# Design review: a helical minibinder for class II hydrophobin 3

The starting design was a 92-residue minibinder that laid three helices against a largely nonpolar face of class II hydrophobin 3 from Hypocrea jecorina. Every structure and every effect on binding described here was computed rather than measured.

Target sequence: APSSDVNGIIRRANAFCPEGLLYTNPLCCDLDVLGVADVDCVVPPAKPSSCKSFGSVCASIGRKPRCCAVPVAGVALLCTDPIPAI

Starting binder sequence: SKEKKKKVKKAIKRLKKLFKEELGEEEAKETMKKFKKAKKALEKMVKEEKKKKNPNKDRIEKMEILIYIIDENYPFLPKLKKKLIKKRLLNN

Predicted structure:
Amino acid sequence: APSSDVNGIIRRANAFCPEGLLYTNPLCCDLDVLGVADVDCVVPPAKPSSCKSFGSVCASIGRKPRCCAVPVAGVALLCTDPIPAI
Amino acid sequence: SKEKKKKVKKAIKRLKKLFKEELGEEEAKETMKKFKKAKKALEKMVKEEKKKKNPNKDRIEKMEILIYIIDENYPFLPKLKKKLIKKRLLNN
Repeated sequence: APSSDVNGIIRRANAFCPEGLLYTNPLCCDLDVLGVADVDCVVPPAKPSSCKSFGSVCASIGRKPRCCAVPVAGVALLCTDPIPAI
Repeated sequence: SKEKKKKVKKAIKRLKKLFKEELGEEEAKETMKKFKKAKKALEKMVKEEKKKKNPNKDRIEKMEILIYIIDENYPFLPKLKKKLIKKRLLNN
């Protein structure tokens, strides 16, 4: 699949979320339920520039940074932690 | 509200596709177990929120949307595989 040649970033994908087609949506969420359901999720209010700033942007609105497969109606399914800064 | 229902239907379809294409068999099993537990937790949270003096109606709605999506996807996953096989047999 051609997705492997983009090194964990599809050129329009973010640098904060894991490689692949699953956890592609960066969101700021209030409550996570077992990593499969997150509540009160919004698009980050400022464009994050790095993994460090993704967390700060979400913290500015009292939420945690999450990478989610299926965002919908202020919630999200199949979320994981963003890529940590190295 | 009709726009929200369309988005929820799209989310259900997207989730079913991801289960079929992106998760291995063991990952799908673990995710389904987590969905079952998450549904129970969400139902408890909804019940508790409704008992509050000033319940947050928006949060209740969001949790109920999650419960709905989980229900539509959890019991459907094995049925989806069966439906795809049946469709191939019937569709040429």

Helix 1 ran along the target's Leu21, Leu22, Val70, Val72, Ala73 and Leu78. Helix 2 covered the target's aliphatic side chains from Leu31 to Val36 and reached Leu77 and Leu78. On helix 3, binder Leu66 and Ile69 met target Leu77. At the acidic edge of the site, binder Arg59 formed salt bridges with target Asp30 and Asp40, and binder Lys62 also paired with Asp40.

## 1. Leucine 15 to tyrosine

Binder Leu15, on helix 1, rested against target Val70 and Leu78. In summary, the swap to tyrosine was a predicted setback, and the starting sequence remained the working design.

Tyr15 kept both neighbors, added target Leu77 and hydrogen-bonded to the backbone of Val70 and Leu77. Binder Ile69, however, lost contact with Leu77. The rigid ring may have crowded a patch shared between helices.

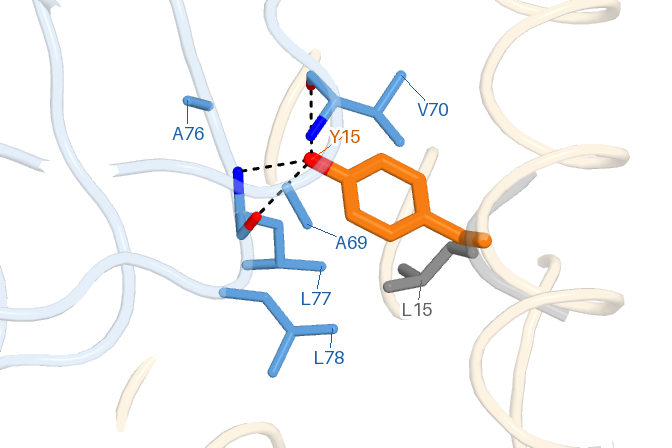
Leucine 15 to tyrosine, with the old side chain gray, the new one orange, and target Ala69, Val70, Ala76, Leu77 and Leu78 blue. The close-ups each come from a single predicted structure, whose polar contacts are dashed; only those that persist from model to model count as bonds in the text.

## 2. Alanine 38 to leucine and asparagine 73 to leucine

Binder Ala38 touched target Val33, while Asn73 had no lasting partner. Binding was evaluated for the two leucines, which were predicted neither to help nor to hurt. Neither was kept.

Leu38 spread across target Val33, Val36 and Ala37, and Leu73 grazed target Leu77. Binder Phe35 lost Val36, among other shifts, so the added bulk probably just redistributed the packing.

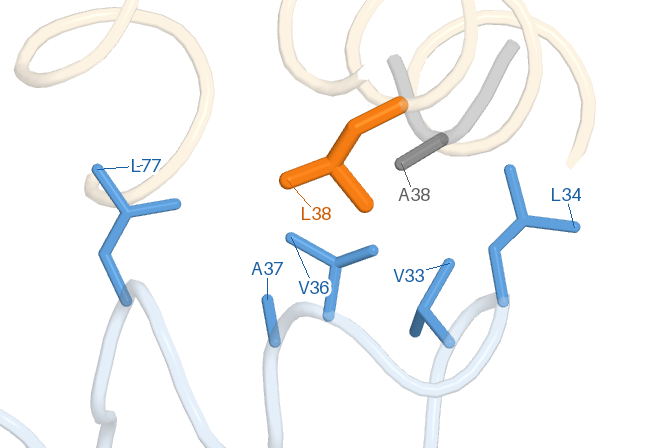
Alanine 38 to leucine, near target Val33, Leu34, Val36, Ala37 and Leu77.

## 3. Lysine 5 to methionine

Binder Lys5 sat early in helix 1 without a consistent target contact. The methionine swap registered as a slight predicted improvement on the working design and was carried forward.

Met5 did not engage the target either, so the contacts left this small gain unexplained.

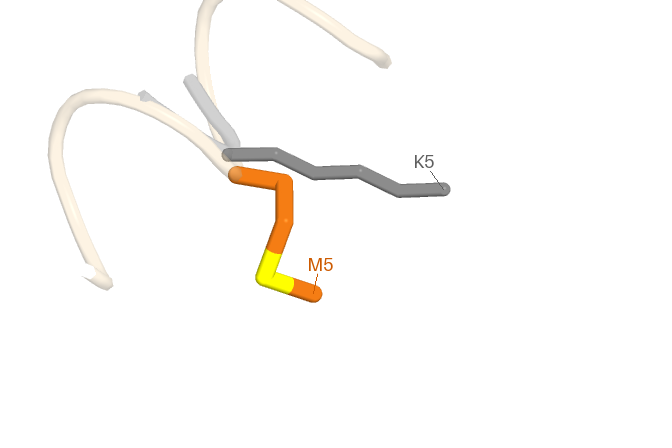
Lysine 5 to methionine, with no target residue near enough to draw.

## 4. Leucine 15 to methionine and methionine 63 to phenylalanine

Binder Leu15 now leaned on target Leu78, and Met63, on helix 3, lay against target Val39. In the modelled complex, the double variant bound about as favorably as the working design and was set aside.

Met15 contacted target Val70 and Leu77 instead, while Phe63 spanned target Leu31 and Val39. Binder Ala38 parted from target Val33, which may have offset the new packing.

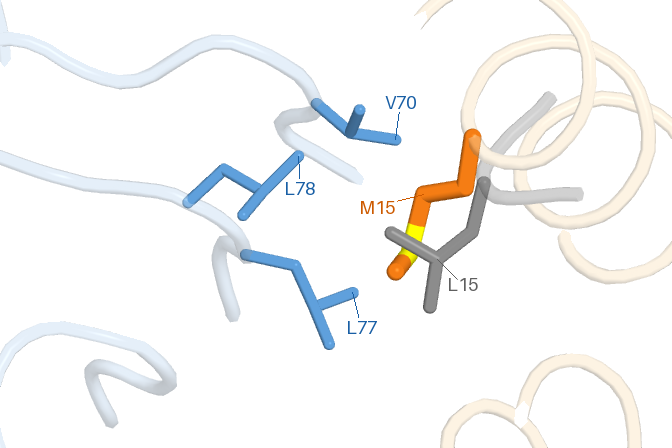
Leucine 15 to methionine, beside target Val70, Leu77 and Leu78.

## 5. Glutamate 22 to tryptophan

Binder Glu22 lay against Leu21 in a target loop. The prediction for tryptophan amounted to a neutral change, and glutamate stayed.

Trp22 settled on target Leu22 instead, while binder Phe35 lost target Leu77 and Leu78. An indole ring suits a leucine surface, but here it apparently traded some nonpolar contacts for others.

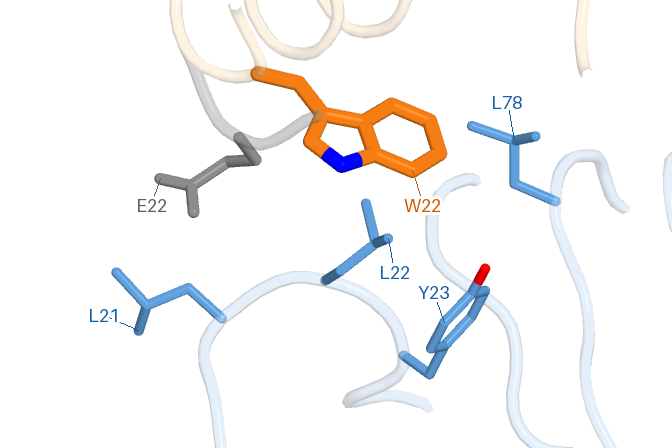
Glutamate 22 to tryptophan, near target Leu21, Leu22, Tyr23 and Leu78.

## 6. Leucine 15 to methionine and alanine 41 to glutamate

Binder Leu15 contacted target Leu78, and Ala41, on helix 2, only brushed target Val33. On evaluation, the pair neither helped nor hurt predicted binding, and the working design stood.

Met15 again reached target Val70 and Leu77. Glu41 remained at the fringe of Val33, whose nonpolar side chain presumably offered a carboxylate little.

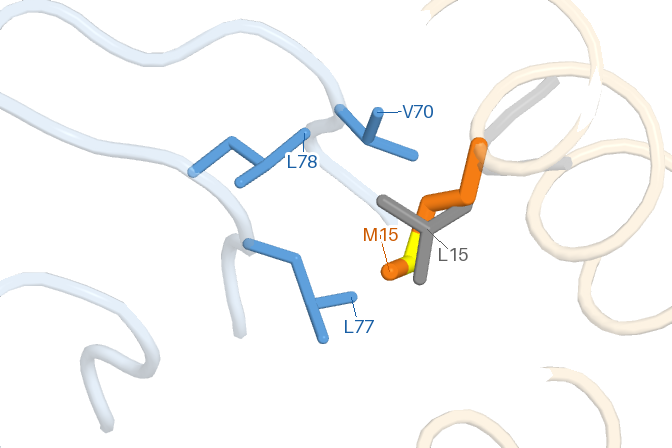
Leucine 15 to methionine, with target Val70, Leu77 and Leu78.

## 7. Glutamate 49 to tyrosine and isoleucine 69 to methionine

Binder Glu49, on helix 2, had no regular target partner, and Ile69 sat on target Leu77. Against the target, this pair was a computed improvement, and both swaps entered the working design.

Met69 held Leu77 and extended to target Val72, while Tyr49 stayed off the interface. Helix 1 gained contacts as helix 2 shed some. Methionine's longer, unbranched chain was the likelier source of the gain, although this step did not separate the swaps.

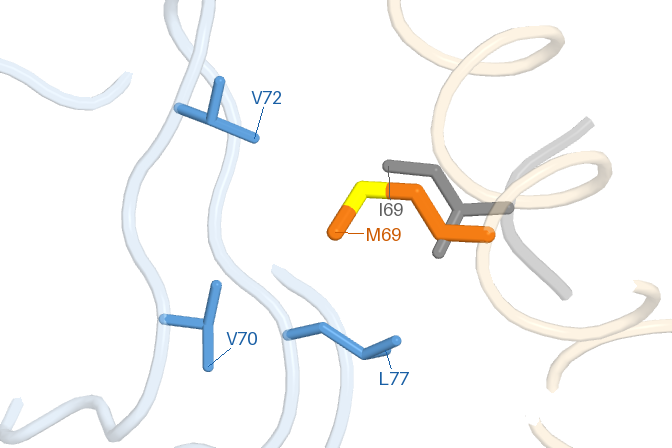
Isoleucine 69 to methionine, beside target Val70, Val72 and Leu77.

## 8. Valine 8 to leucine and methionine 69 to glutamate

Binder Val8 skimmed target Val72 and Ala73, and Met69 bridged target Val72 and Leu77. When modelled with the target, the variant bound far less favorably than the working design and was dropped.

No reliable arrangement of the complex emerged. Burying a charge between valine and leucine was the most plausible cause, though a contribution from binder Leu8 could not be excluded.

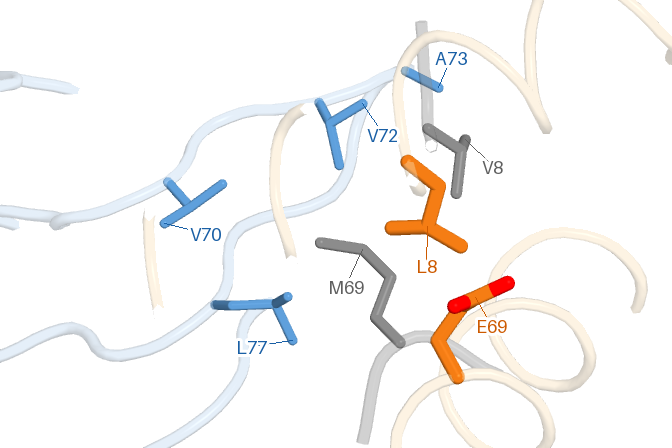
Valine 8 to leucine and methionine 69 to glutamate, with target Val70, Val72, Ala73 and Leu77.

## 9. Leucine 15 to methionine and methionine 63 to phenylalanine

The swaps of step 4 returned on a binder whose Leu15 touched target Val70, Leu77 and Leu78, and whose Met63 scarcely reached target Val39. In summary, they were a predicted improvement, and both were kept.

Met15 lay on Val70 and Leu77, and Phe63 covered target Leu31 and Val39, while binder Met45 gave up Leu31. The ring may have filled a space that had loosened since step 7, but neither swap was tested alone. The pair's earlier neutral result suggested that its value depended on the surrounding sequence.

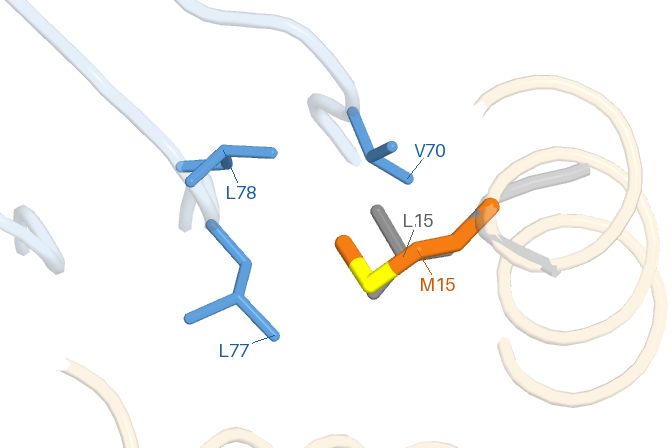
Leucine 15 to methionine, near target Val70, Leu77 and Leu78.

## 10. Arginine 14 to tryptophan and leucine 66 to phenylalanine

Binder Arg14 had no persistent contact at this stage, while Leu66 nestled among target Ala37, Val75 and Leu77. Evaluated together, the swaps badly hurt predicted binding and were discarded.

The binder could not be placed with confidence. Phenylalanine may have been too bulky for leucine's central seat, although the tryptophan could also have interfered.

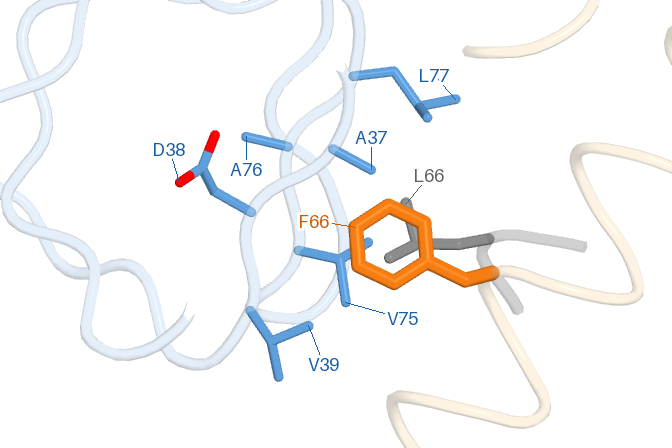
Leucine 66 to phenylalanine, with target residues including Ala37, Val39, Val75 and Leu77.

## 11. Methionine 69 to leucine

Binder Met69 lay across target Val72 and Leu77. The leucine swap registered as a large predicted regression from the working design, so methionine stayed.

Leu69 retained Leu77 but not Val72. Helix 2 lost contacts with target Leu34 and Val36, and binder Arg14 approached the like-charged target Arg11. Since isoleucine had also missed Val72, this single swap suggested that the position needed methionine's reach and flexibility as well as its nonpolar character.

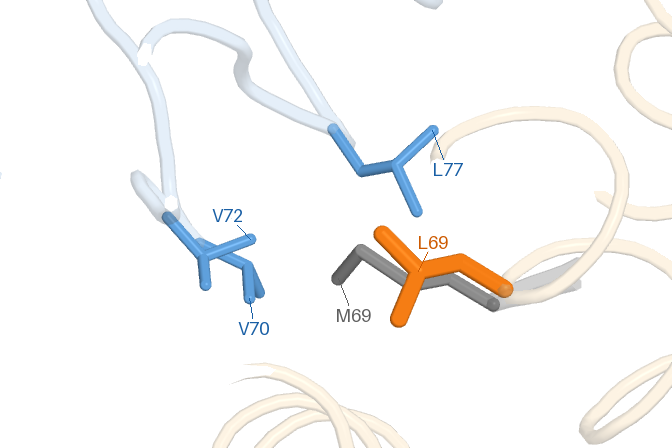
Methionine 69 to leucine, beside target Val70, Val72 and Leu77.

## 12. Lysine 34 to tyrosine and arginine 59 to glutamate

Binder Lys34 rested on target Val36, while Arg59 paired with target Asp30 and Asp40 and touched Leu31. In the modelled complex, the variant bound far less favorably than the working design, and neither swap was retained.

Its position on the target was too uncertain to assign contacts. Turning salt bridges into repulsion between acids was the likely cause, though the tyrosine's share remained unknown.

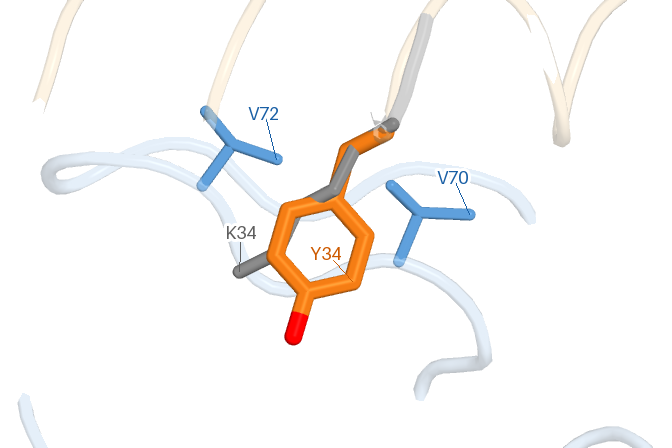
Lysine 34 to tyrosine, with the old binder overlaid on the new pose, near target Val70 and Val72.

## 13. Lysine 17 to arginine and methionine 45 to leucine

Binder Lys17 lacked a stable partner, and Met45, on helix 2, touched target Val33. The prediction for this pair amounted to a setback, leaving the working design unchanged.

Arg17 found no partner either, and Leu45 only grazed target Leu31 and Val33. Helix 2 also lost contacts with target Leu34 and Val36, so the shorter leucine may have weakened that flank.

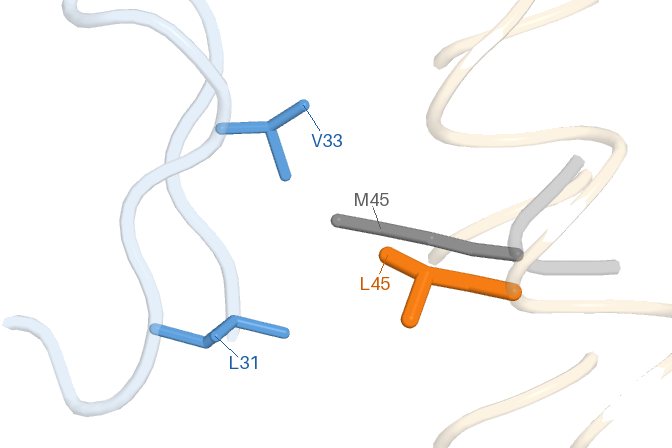
Methionine 45 to leucine, near target Leu31 and Val33.

## 14. Glutamate 22 to methionine and leucine 66 to tyrosine

Binder Glu22 touched target Leu21, and Leu66 sat among target Ala37, Val75 and Leu77. Binding was evaluated for the pair, which was predicted to hurt it severely. Both were dropped.

No dependable binding geometry was found. As in step 10, an aromatic ring at binder position 66 accompanied the loss, suggesting a size limit there, although each ring came with a second swap.

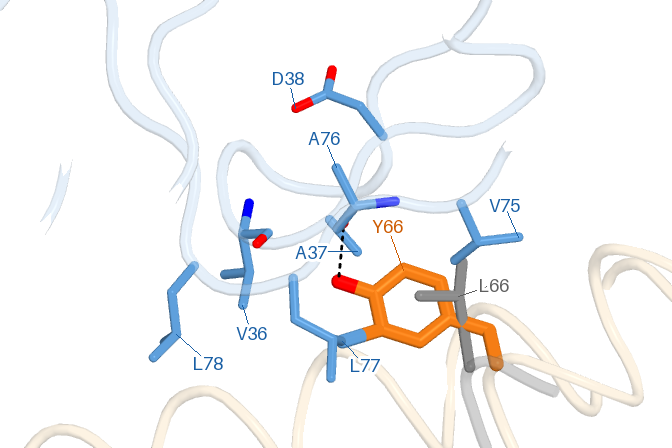
Leucine 66 to tyrosine, with target residues including Val36, Ala37, Val75 and Leu77.

## 15. Lysine 37 to arginine

Binder Lys37, on helix 2, made only glancing contact with target Leu34. The arginine swap registered essentially no predicted change from the working design and was not adopted.

Arg37 was just as marginal, and exchanging one positive side chain for another at the rim probably mattered little. Elsewhere, binder Lys34 gained a hydrogen bond to target Tyr23, while Phe35 lost target Val36.

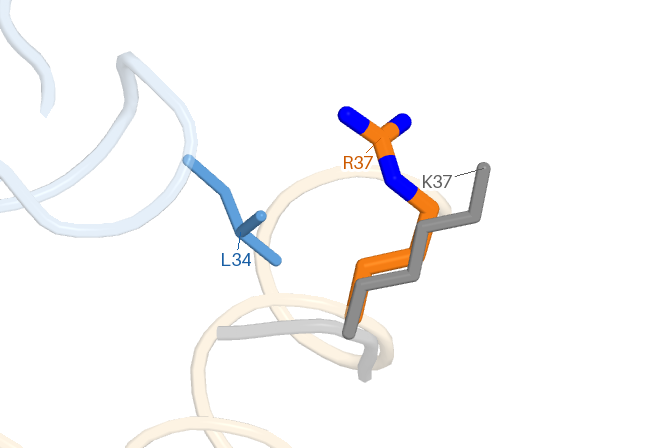
Lysine 37 to arginine, beside target Leu34.

## 16. Lysine 4 to leucine and leucine 18 to methionine

On helix 1, binder Lys4 lay against target Ala73, and Leu18 against target Ala69. When modelled with the target, the variant bound less favorably than the working design and was set aside.

Leu4 hardly reached Ala73, whereas Met18 kept Ala69 and added target Leu22. Further contacts appeared elsewhere, so the decline had no clear explanation, unless lysine's length or charge mattered.

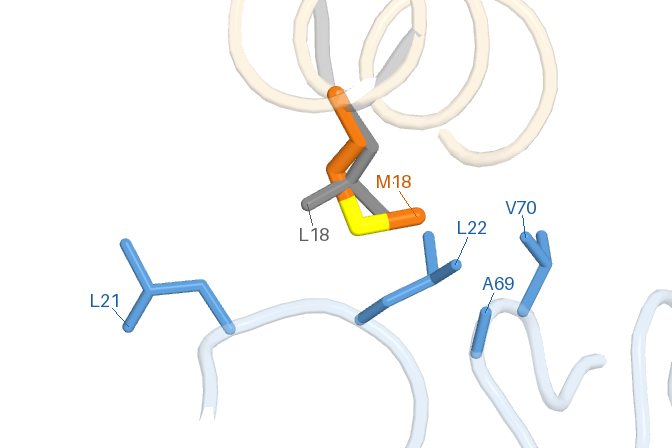
Leucine 18 to methionine, near target Leu21, Leu22, Ala69 and Val70.

## 17. Alanine 11 to methionine and phenylalanine 35 to leucine

Binder Ala11 sat on target Val72, and Phe35 spanned target Val36 and Leu77. In summary, the two swaps were a predicted setback, and neither was kept.

Met11 spread over target Val70, Pro71 and Val72, but Leu35 held only Val36, and binder Ala38 and Ala41 lost their contacts. Either removing the ring loosened helix 2 or the larger Met11 may have shifted the binder; the step could not distinguish these possibilities.

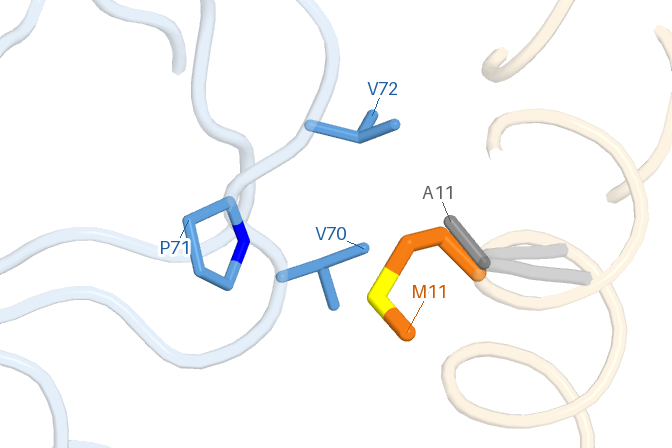
Alanine 11 to methionine, beside target Val70, Pro71 and Val72.

## The final design and what the target favored

The best design came from step 9 and was predicted to bind far better than the start. It carried lysine 5 to methionine, leucine 15 to methionine, glutamate 49 to tyrosine, methionine 63 to phenylalanine and isoleucine 69 to methionine.

Final binder sequence: SKEKMKKVKKAIKRMKKLFKEELGEEEAKETMKKFKKAKKALEKMVKEYKKKKNPNKDRIEKFEILIYMIDENYPFLPKLKKKLIKKRLLNN

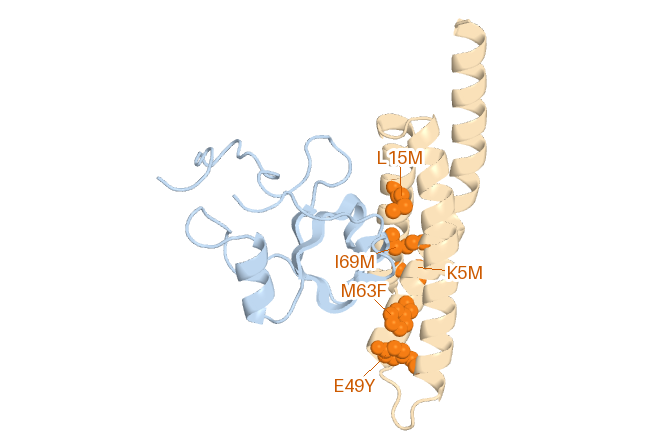
The whole final complex, with the target pale blue, the binder pale orange and the side chains that differ from the start as orange spheres.

The predictions favored closely fitted nonpolar side chains around target Leu77, where binder Met15, Phe35, Leu66, Met69 and Ile70 converged. The clearest preference was for long, flexible methionine at binder position 69, reaching target Val72. A flexible Met15 and an aromatic Phe63, the latter over target Leu31 and Val39, helped as a pair, but only after step 7.

Evidence from paired swaps was less certain. It favored keeping the binder's aliphatic Leu66, small Ala11, aromatic Phe35 and long Met45, along with positive Arg59 facing target Asp30 and Asp40.

The predictions argued against tyrosine at binder position 15 and leucine at 69, and probably against rings at 66 and acids at 59 or 69. Larger side chains at rim positions 22 and 37 brought no computed gain. Overall, they favored a snug nonpolar center with positive charge at the acidic edge over simply adding bulk.